A helical minibinder against a DUF4402 domain-containing protein

The starting design is an 88-residue minibinder that rests its second and third helices against strands and neighboring loops of a DUF4402 domain-containing protein from Gammaproteobacteria. All structures here are computed, and each verdict on binding is a prediction from the modeled interface, not a measurement.

Target sequence: MTSCLPRILAGVALASMVVPASLAQASVAIDNVQSLSFGSFVAGNSGSVTVSTNGNRNAGGGVVLIPSSQGTAAQFTVSGDPNATYTIQLPGNDFVSLKGSGIDMFINNFLSTPSGAEGQLGAGGSQALSVGGTLNVGSDQAHGSYSGTFSVTVSYN

Starting binder sequence: DEEESEEEIEEKMDRILDELLAKIKKHKKWSKLITIAREAFSDEEDYYEIMAEVLEQMLKMIEDEELKKIVKEYTEKFKKEVEKLKKQ

Folding the sequences together gives this model.
């Protein structure tokens, strides 16, 4: 019998990033308040699941999404000096994977709102930061729960 | 039908899926998808509701009109049985 590995995935990626000790003089902080989740889906062939920064989910290739098991964008609170601007650094392609019962699935094309150097704390010294990405799903991906972590780095401009 | 037991409704839903698989056997992509979904979700309490969602999403992706007609017919039959189960 050729292998027939069913596919079910509830991926949860949780990340927090603290400014390294070598940057102790910079005091912009980031707290994770909601994980990145791709929800549940099944795949008859390889494909992808994309979660946008507003939480909307789209499938590519052989992936079929389970609507009742929605995804979520990761949500962070960035805190620091009122009105300060900051830069957001996200993981590059092929650095972050979800691990579970089968082959690792990579998360690529991380994106955020705000993005790049466009972060700006409000008058109260905070700003919400949303992060999405694209999960790559293999053609014979074993079913089960997959999870992992990723880092988001913020720094004053 | 309110007179049917939960077990009888579930057996009927399983037969609908078996018949659908037999009818679409030549369409390996879609028959594989259904087979994988049944294996992946078979132990879930909401198994039949999940399978209805899979069939509906699958239906939206099918481009072949003859295939789409077949899958639509079986999806409607299946959803009727799921509704009976939800009322029990």
């Amino acid at each position: 019998m050729t292998s027939c590995l069913p596919r079910i995935l509830a991926g949860v990626a949780l990340a927090s990033m603290v400014v390294p000790a070598s940057l102790a003089q910079a005091s912009v902080a980031i707290d994770n308040v909601q994980s990145l989740s791709f929800g549940s889906f099944v795949a008859g062939n390889s494909g992808s699941v994309t979660v946008s920064t507003n939480g909307n989910r789209n499938a590519g290739g052989g992936v079929v999404l389970i609507p009742s098991s929605q995804g979520t964008a990761a949500q962070f609170t960035v805190s620091g000096d009122p009105n300060a601007t900051y830069t957001i650094q996200l993981p590059g392609n092929d650095f972050v994977s979800l691990k579970g019962s089968g082959i690792d699935m990579f998360i690529n094309n991380f994106l955020s709102t705000p993005s790049g150097a466009e972060g700006q704390l409000g008058a109260g010294g905070s700003q919400a930061l949303s992060v999405g990405g694209t999960l790559n799903v293999g053609s014979d991906q074993a079913h089960g729960s997959y999870s992992g972590t990723f880092s988001v780095t913020v720094s004053y401009n | 039908d309110e007179e049917e037991s939960e077990e009888e409704i579930e057996e009927k839903m399983d037969r609908i899926l078996d018949e659908l698989l037999a009818k679409i056997k030549k369409h390996k992509k879609w028959s594989k998808l259904i087979t994988i979904a049944r294996e992946a979700f078979s132990d879930e309490e909401d198994y039949y509701e999940i399978m209805a969602e899979v069939l509906e999403q699958m239906l939206k992706m099918i481009e072949d009109e003859e295939l789409k007609k077949i899958v639509k017919e079986y999806t409607e039959k299946f959803k009727k049985e799921v509704e009976k189960l939800k009322k029990q």

From the binder's second helix, Leu33 lies against target Val42, Ala43, Gly44 and Val64, while Ile36 and Ala37 also meet Val42. Binder Lys32 hydrogen-bonds to the backbone of target Gly44 and forms a salt bridge with Asp140. Farther along, binder Ala40 touches target His143, and binder Phe41 touches target Ile66.

From the third helix, Ile50, Val54 and Met61 meet target Ile66, Val42 and Val64, respectively. Binder Gln57 spans target Val64 and Pro67, and binder Glu53 lies against target Pro67 and Ser68, hydrogen-bonding to the serine. This design is the initial reference. Each variant is made from the current reference and replaces it only if predicted to bind better.

The first variant combines Leu33Ala with Glu53Lys, changing the leucine that spans target Val42 and Val64 and the glutamate bonded to target Ser68. It is a far poorer predicted binder. No reliable placement on the target emerges, so new contacts cannot be assigned. Alanine removes nonpolar surface and lysine cannot accept hydrogen bonds as a carboxylate does, so either change could be responsible.

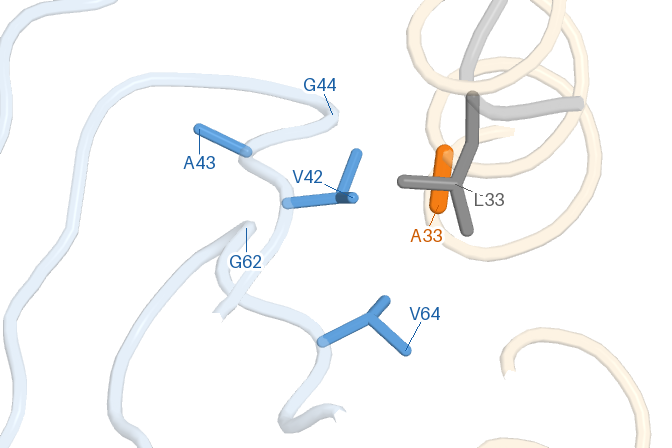
Leu33Ala near target Val42, Ala43, Gly44 and Val64, with the old side chain gray, the new one orange and target residues blue. Throughout, dashed lines are the polar contacts of just the one model drawn; the text follows the consensus of the predictions, so the two can differ.

Leu33Arg with Glu53Tyr alters the same contacts, at the target's valines and at its Ser68. The pair is predicted to impair binding severely, and the binder's position is again uncertain. A charged arginine would plausibly sit badly among valines, and a tyrosine ring may not reproduce the glutamate's geometry, but the two effects cannot be separated.

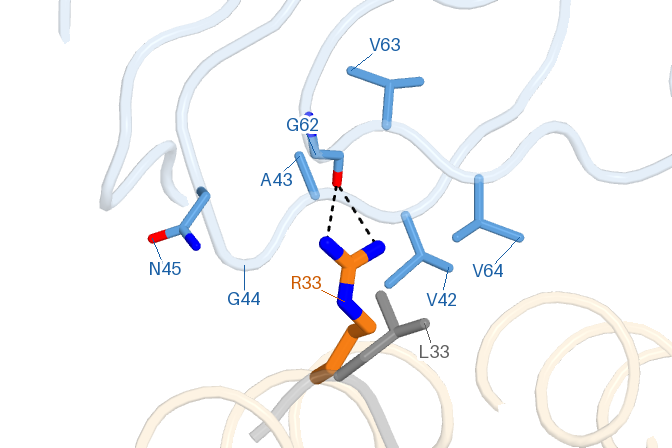
Leu33Arg with target residues Val42 to Asn45 and Gly62 to Val64.

Glu53Asp keeps the negative charge but shortens the side chain that reaches target Pro67 and Ser68. It is predicted to be strongly deleterious. The binder shifts, and Asp53 retains contact with Pro67 but has no hydrogen bonds to Ser68. Charge alone appears insufficient: the extra methylene of glutamate probably brings the carboxylate within reach of the serine.

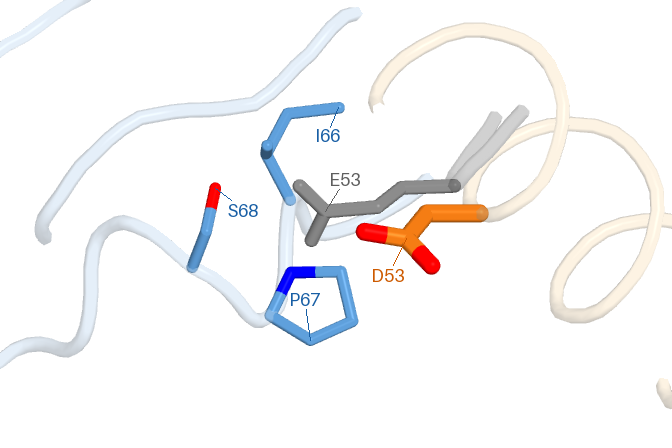
Glu53Asp beside target Ile66, Pro67 and Ser68.

Ala37Glu replaces a methyl group that rests on target Val42. The result is a much poorer predicted binder, with no dependable bound arrangement. A likely explanation is that glutamate needs more room than the site offers and must shed water to approach a nonpolar side chain that cannot compensate its charge.

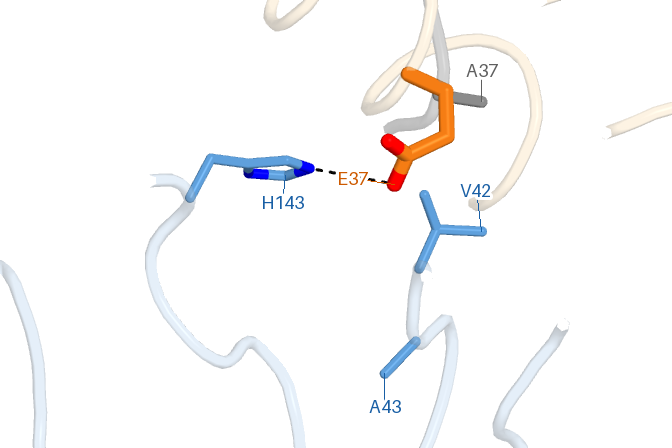
Ala37Glu with target Val42, Ala43 and His143.

Phe41Arg exchanges the binder's aromatic contact with target Ile66 for a long, positively charged side chain. The substitution is predicted to be neutral, and the reference stays. Arg41 finds no lasting partner, the binder shifts, and its Leu33 loses contact with target Ala43. This suggests that the ring's contact with Ile66 is dispensable.

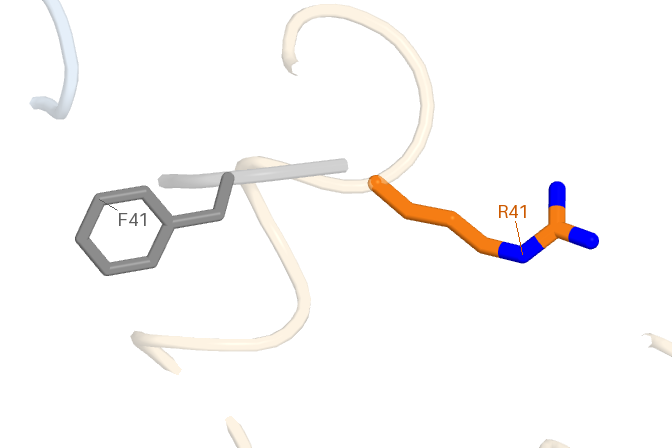
Phe41Arg, with the old binder laid onto the new pose and no target residue near enough to be drawn.

Glu53Leu puts a hydrocarbon in place of the carboxylate bonded to target Ser68. Predicted binding is greatly impaired. The model gives no trustworthy placement, but leucine's side chain cannot form hydrogen bonds, which fits the inference from aspartate that the bonds to Ser68 matter.

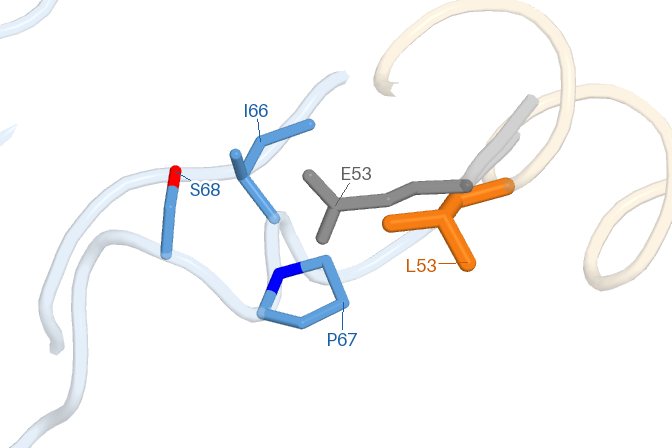
Glu53Leu beside target Ile66, Pro67 and Ser68.

Phe41Leu trades the ring on target Ile66 for a smaller, branched nonpolar group. This variant is a better predicted binder and becomes the reference, so Leu41 is carried forward. The leucine only grazes target Val42 and Ile66, and binder Ile36 loses its contact with Val42. The contacts do not explain the gain.

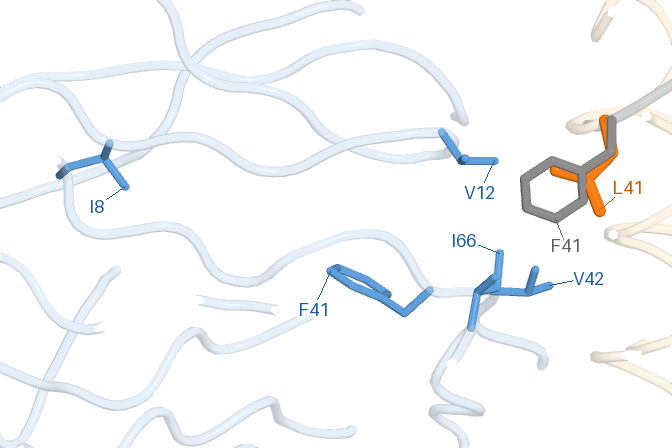
Binder Phe41Leu among target Ile8, Val12, Val42, Ile66 and the target's own Phe41.

Ala37Asp with Leu41Met changes the alanine on target Val42 and the leucine that brushes Val42 and Ile66. The combination is predicted to be highly deleterious and leaves the binding geometry unresolved. Aspartate may suffer from placing a charge against valine, as proposed for glutamate, although the methionine could also account for the loss.

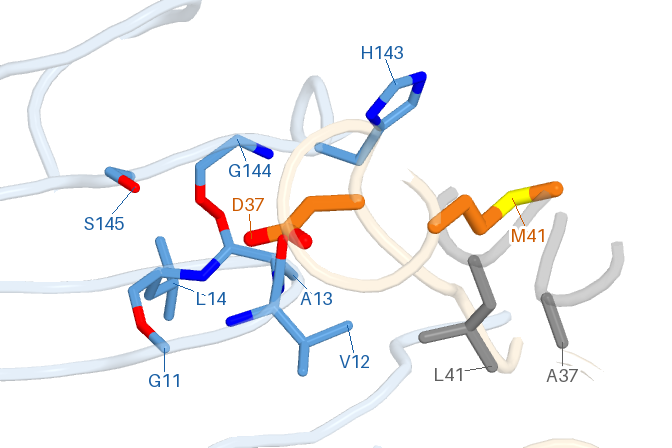
Leu41Met and Ala37Asp, with the variant laid onto the earlier design's pose, near target Gly11 to Leu14 and His143 to Ser145.

Glu53Leu is now made in the Leu41 background, again replacing the partner of target Pro67 and Ser68. It gives a far poorer predicted binder. The binder adopts a different orientation, in which Leu53 lies on target Val64. That nonpolar contact apparently does not make up for the original polar attachment.

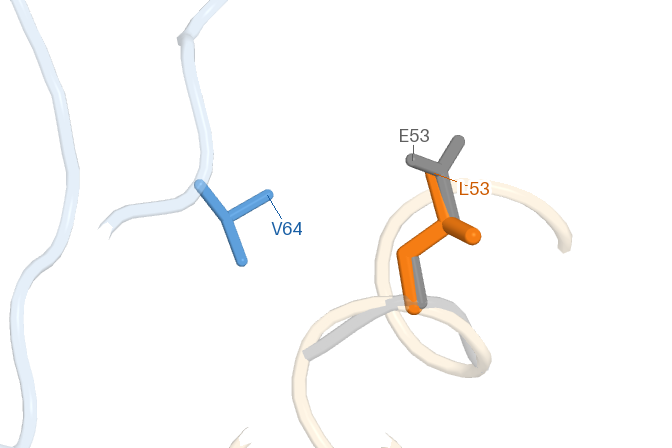
Glu53Leu near target Val64, with the old binder laid onto the new pose.

Leu41Met, made alone, substitutes an unbranched chain for the leucine lightly touching target Val42 and Ile66. It is predicted to impair binding sharply. Met41 keeps only a glancing contact with Ile66. Methionine's flexibility may carry a cost, but so small a change in contacts does not explain so large an effect. The result also means that the earlier paired loss cannot be assigned to Asp37.

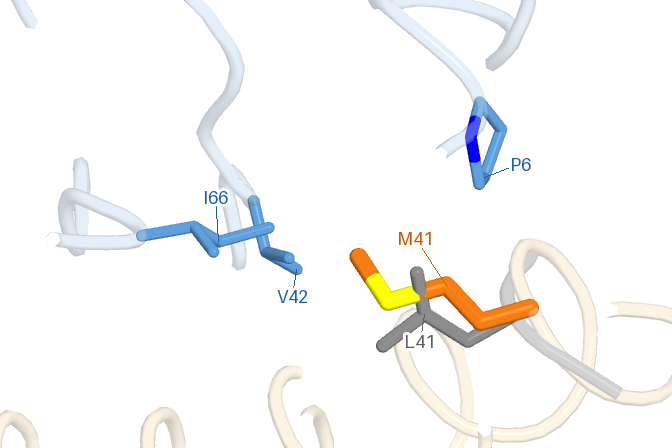
Leu41Met near target Pro6, Val42 and Ile66, with the old binder laid onto the new pose.

Leu41Trp with Glu53Tyr places large aromatic groups where leucine skims target Val42 and Ile66 and glutamate bonds to target Ser68. Together they are predicted to be strongly deleterious. In a shifted complex, Trp41 presses on Val42 and Ile66, and Tyr53 meets Pro67 without bonding to Ser68. Binder Met61 gains contact with target Gly62, while binder Gln57 leaves Pro67. Losing the serine bonds may outweigh the added packing, though the tryptophan's own effect is unknown.

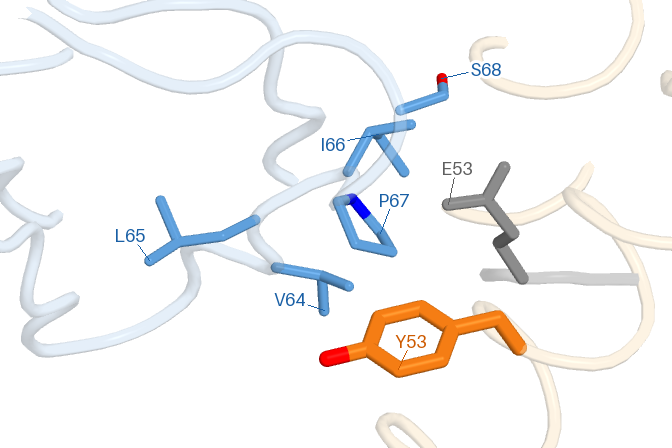
Glu53Tyr alongside target residues Val64 to Ser68.

Lys29Phe and Thr35Lys change two residues of the second helix that have no persistent contact with the target. The pair is predicted to improve binding, and both substitutions join Leu41 in the new reference. Phe29 lies against target Gly44, Asn45 and Gly62, whereas Lys35 remains without a regular partner. Glycines leave the backbone accessible to a flat ring, so the phenylalanine plausibly extends the interface over these loops. Neither substitution is tested alone, however, and the gain belongs to the pair.

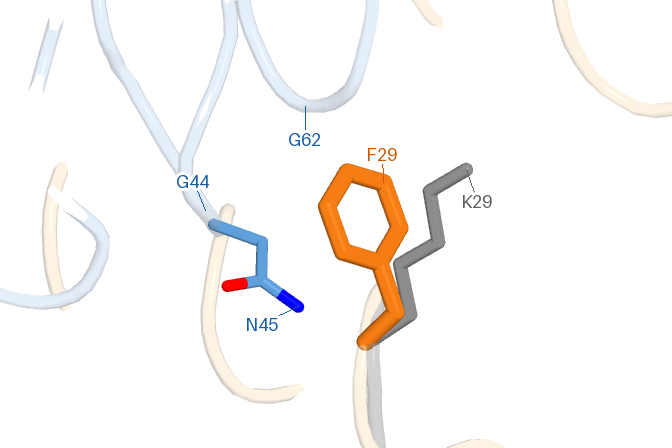
Lys29Phe near target Gly44, Asn45 and Gly62, with the old binder laid onto the new pose.

Glu44Ala and Glu45Asp lie in the binder loop between the contacting helices, where Glu44 brushes target Cys4 and Pro6 and Glu45 has no stable partner. Predicted binding is essentially unchanged, and the reference is retained. Neither new residue holds a target contact, and binder Lys32 and Leu33 no longer lie closely against target Gly44. The two glutamates seem to contribute little that is specific.

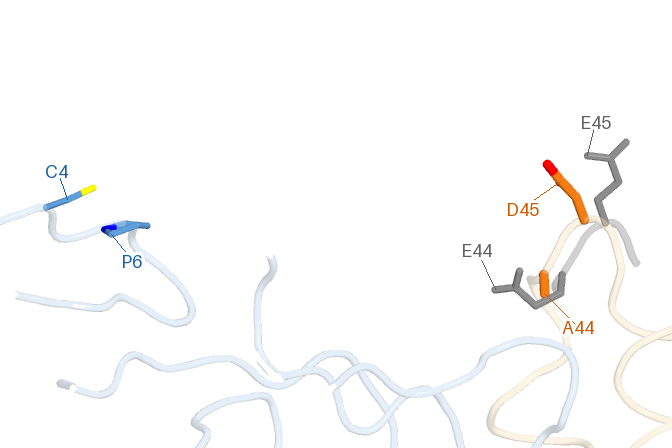
Glu44Ala and Glu45Asp with target Cys4 and Pro6.

Leu41Phe with Met61Arg restores the original ring at a position that now touches target Pro6, and replaces the methionine on target Val64. This combination is predicted to be neutral and is not kept. The binder shifts, its Phe41 returns to target Ile66, and Arg61 hydrogen-bonds to the backbone of target Gly61 and Val63. Since leucine was earlier favored over phenylalanine, these bonds may offset a loss at position 41, but arginine's effect is not isolated.

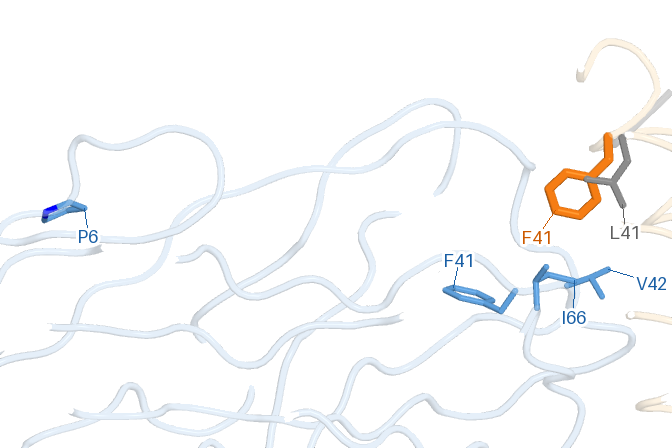
Binder Leu41Phe near target Pro6, Val42, Ile66 and the target's own Phe41.

Glu39Gln and Ala40Val alter neighbors of target His143, which the glutamate grazes and the alanine rests against. The variant is a much poorer predicted binder. Val40 still meets the histidine and Gln39 has no lasting contact. Binder Lys32 and Leu33 lose their packing against target Gly44, and Leu33 also leaves Ala43. The bulkier, beta-branched valine may disturb the helix or its seating, although removing the glutamate's charge could matter too.

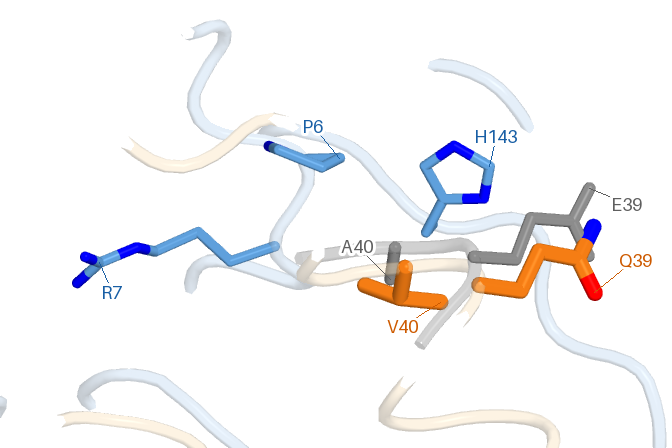
Ala40Val and Glu39Gln with target Pro6, Arg7 and His143.

Ala40Gly with Asp46Asn removes the methyl group on target His143 and changes a binder loop residue that has no consistent target contact. The predicted effect is neutral, so the reference stands. Gly40 only skims the histidine, but the binder shifts, bringing its Ile36, Glu39 and Leu41 onto target Gly44, His143 and Ile66, respectively, which may compensate. Binder Lys32 and Leu33 lose the same packing as in the preceding variant, so those losses alone are unlikely to explain that variant's decline.

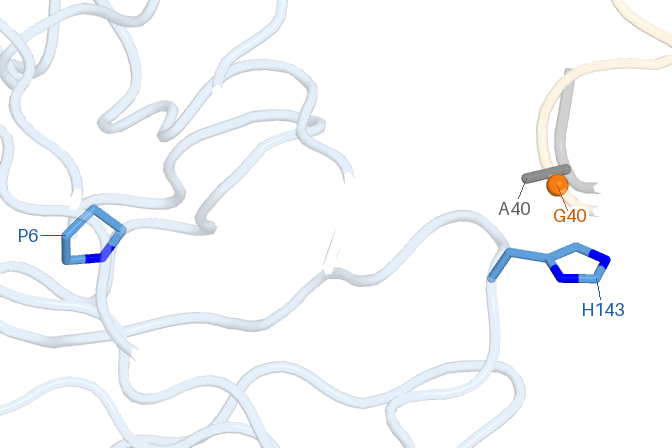
Ala40Gly with target Pro6 and His143.

The best design overall carries Lys29Phe, Thr35Lys and Phe41Leu. It is a far better predicted binder than the starting design, and its interface is modeled with confidence.

Final binder sequence: DEEESEEEIEEKMDRILDELLAKIKKHKFWSKLIKIAREALSDEEDYYEIMAEVLEQMLKMIEDEELKKIVKEYTEKFKKEVEKLKKQ

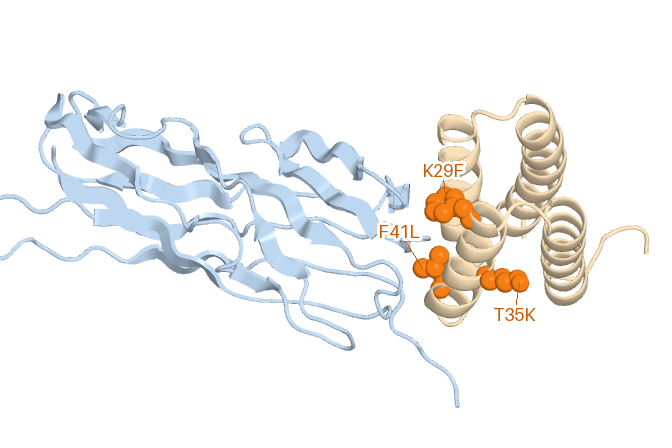
The whole final complex, with the target pale blue, the binder pale orange and the side chains changed by Lys29Phe, Thr35Lys and Phe41Leu as orange spheres.

The predictions favor a binder that covers the target's nonpolar Val42, Val64 and Ile66 and places polar groups precisely around them. Binder Leu33, Ala37, Ile50, Gln57 and Met61 provide the cover, while Lys32 pairs with target Asp140 and Asp43 touches target Cys4. Several of these roles rest on modeled contacts alone. The clearest preference is for glutamate at binder position 53, long enough to hydrogen-bond to target Ser68. Every variant that replaces it, even with aspartate, is a far poorer predicted binder.

Along the binder's second helix, the predictions favor keeping leucine at 33, although it is only changed together with Glu53, and small residues at 37 and 40, facing target Val42 and His143. Leucine is the preferred residue tried at 41, where it ends up against target Pro6. Phenylalanine at 29, over the target's glycine-containing loops, is favored in company with Lys35, and the binder loop at 44 to 46 appears tolerant. The changes to avoid are replacing Glu53, putting glutamate at 37 or methionine at 41, and combining Val40 with Gln39.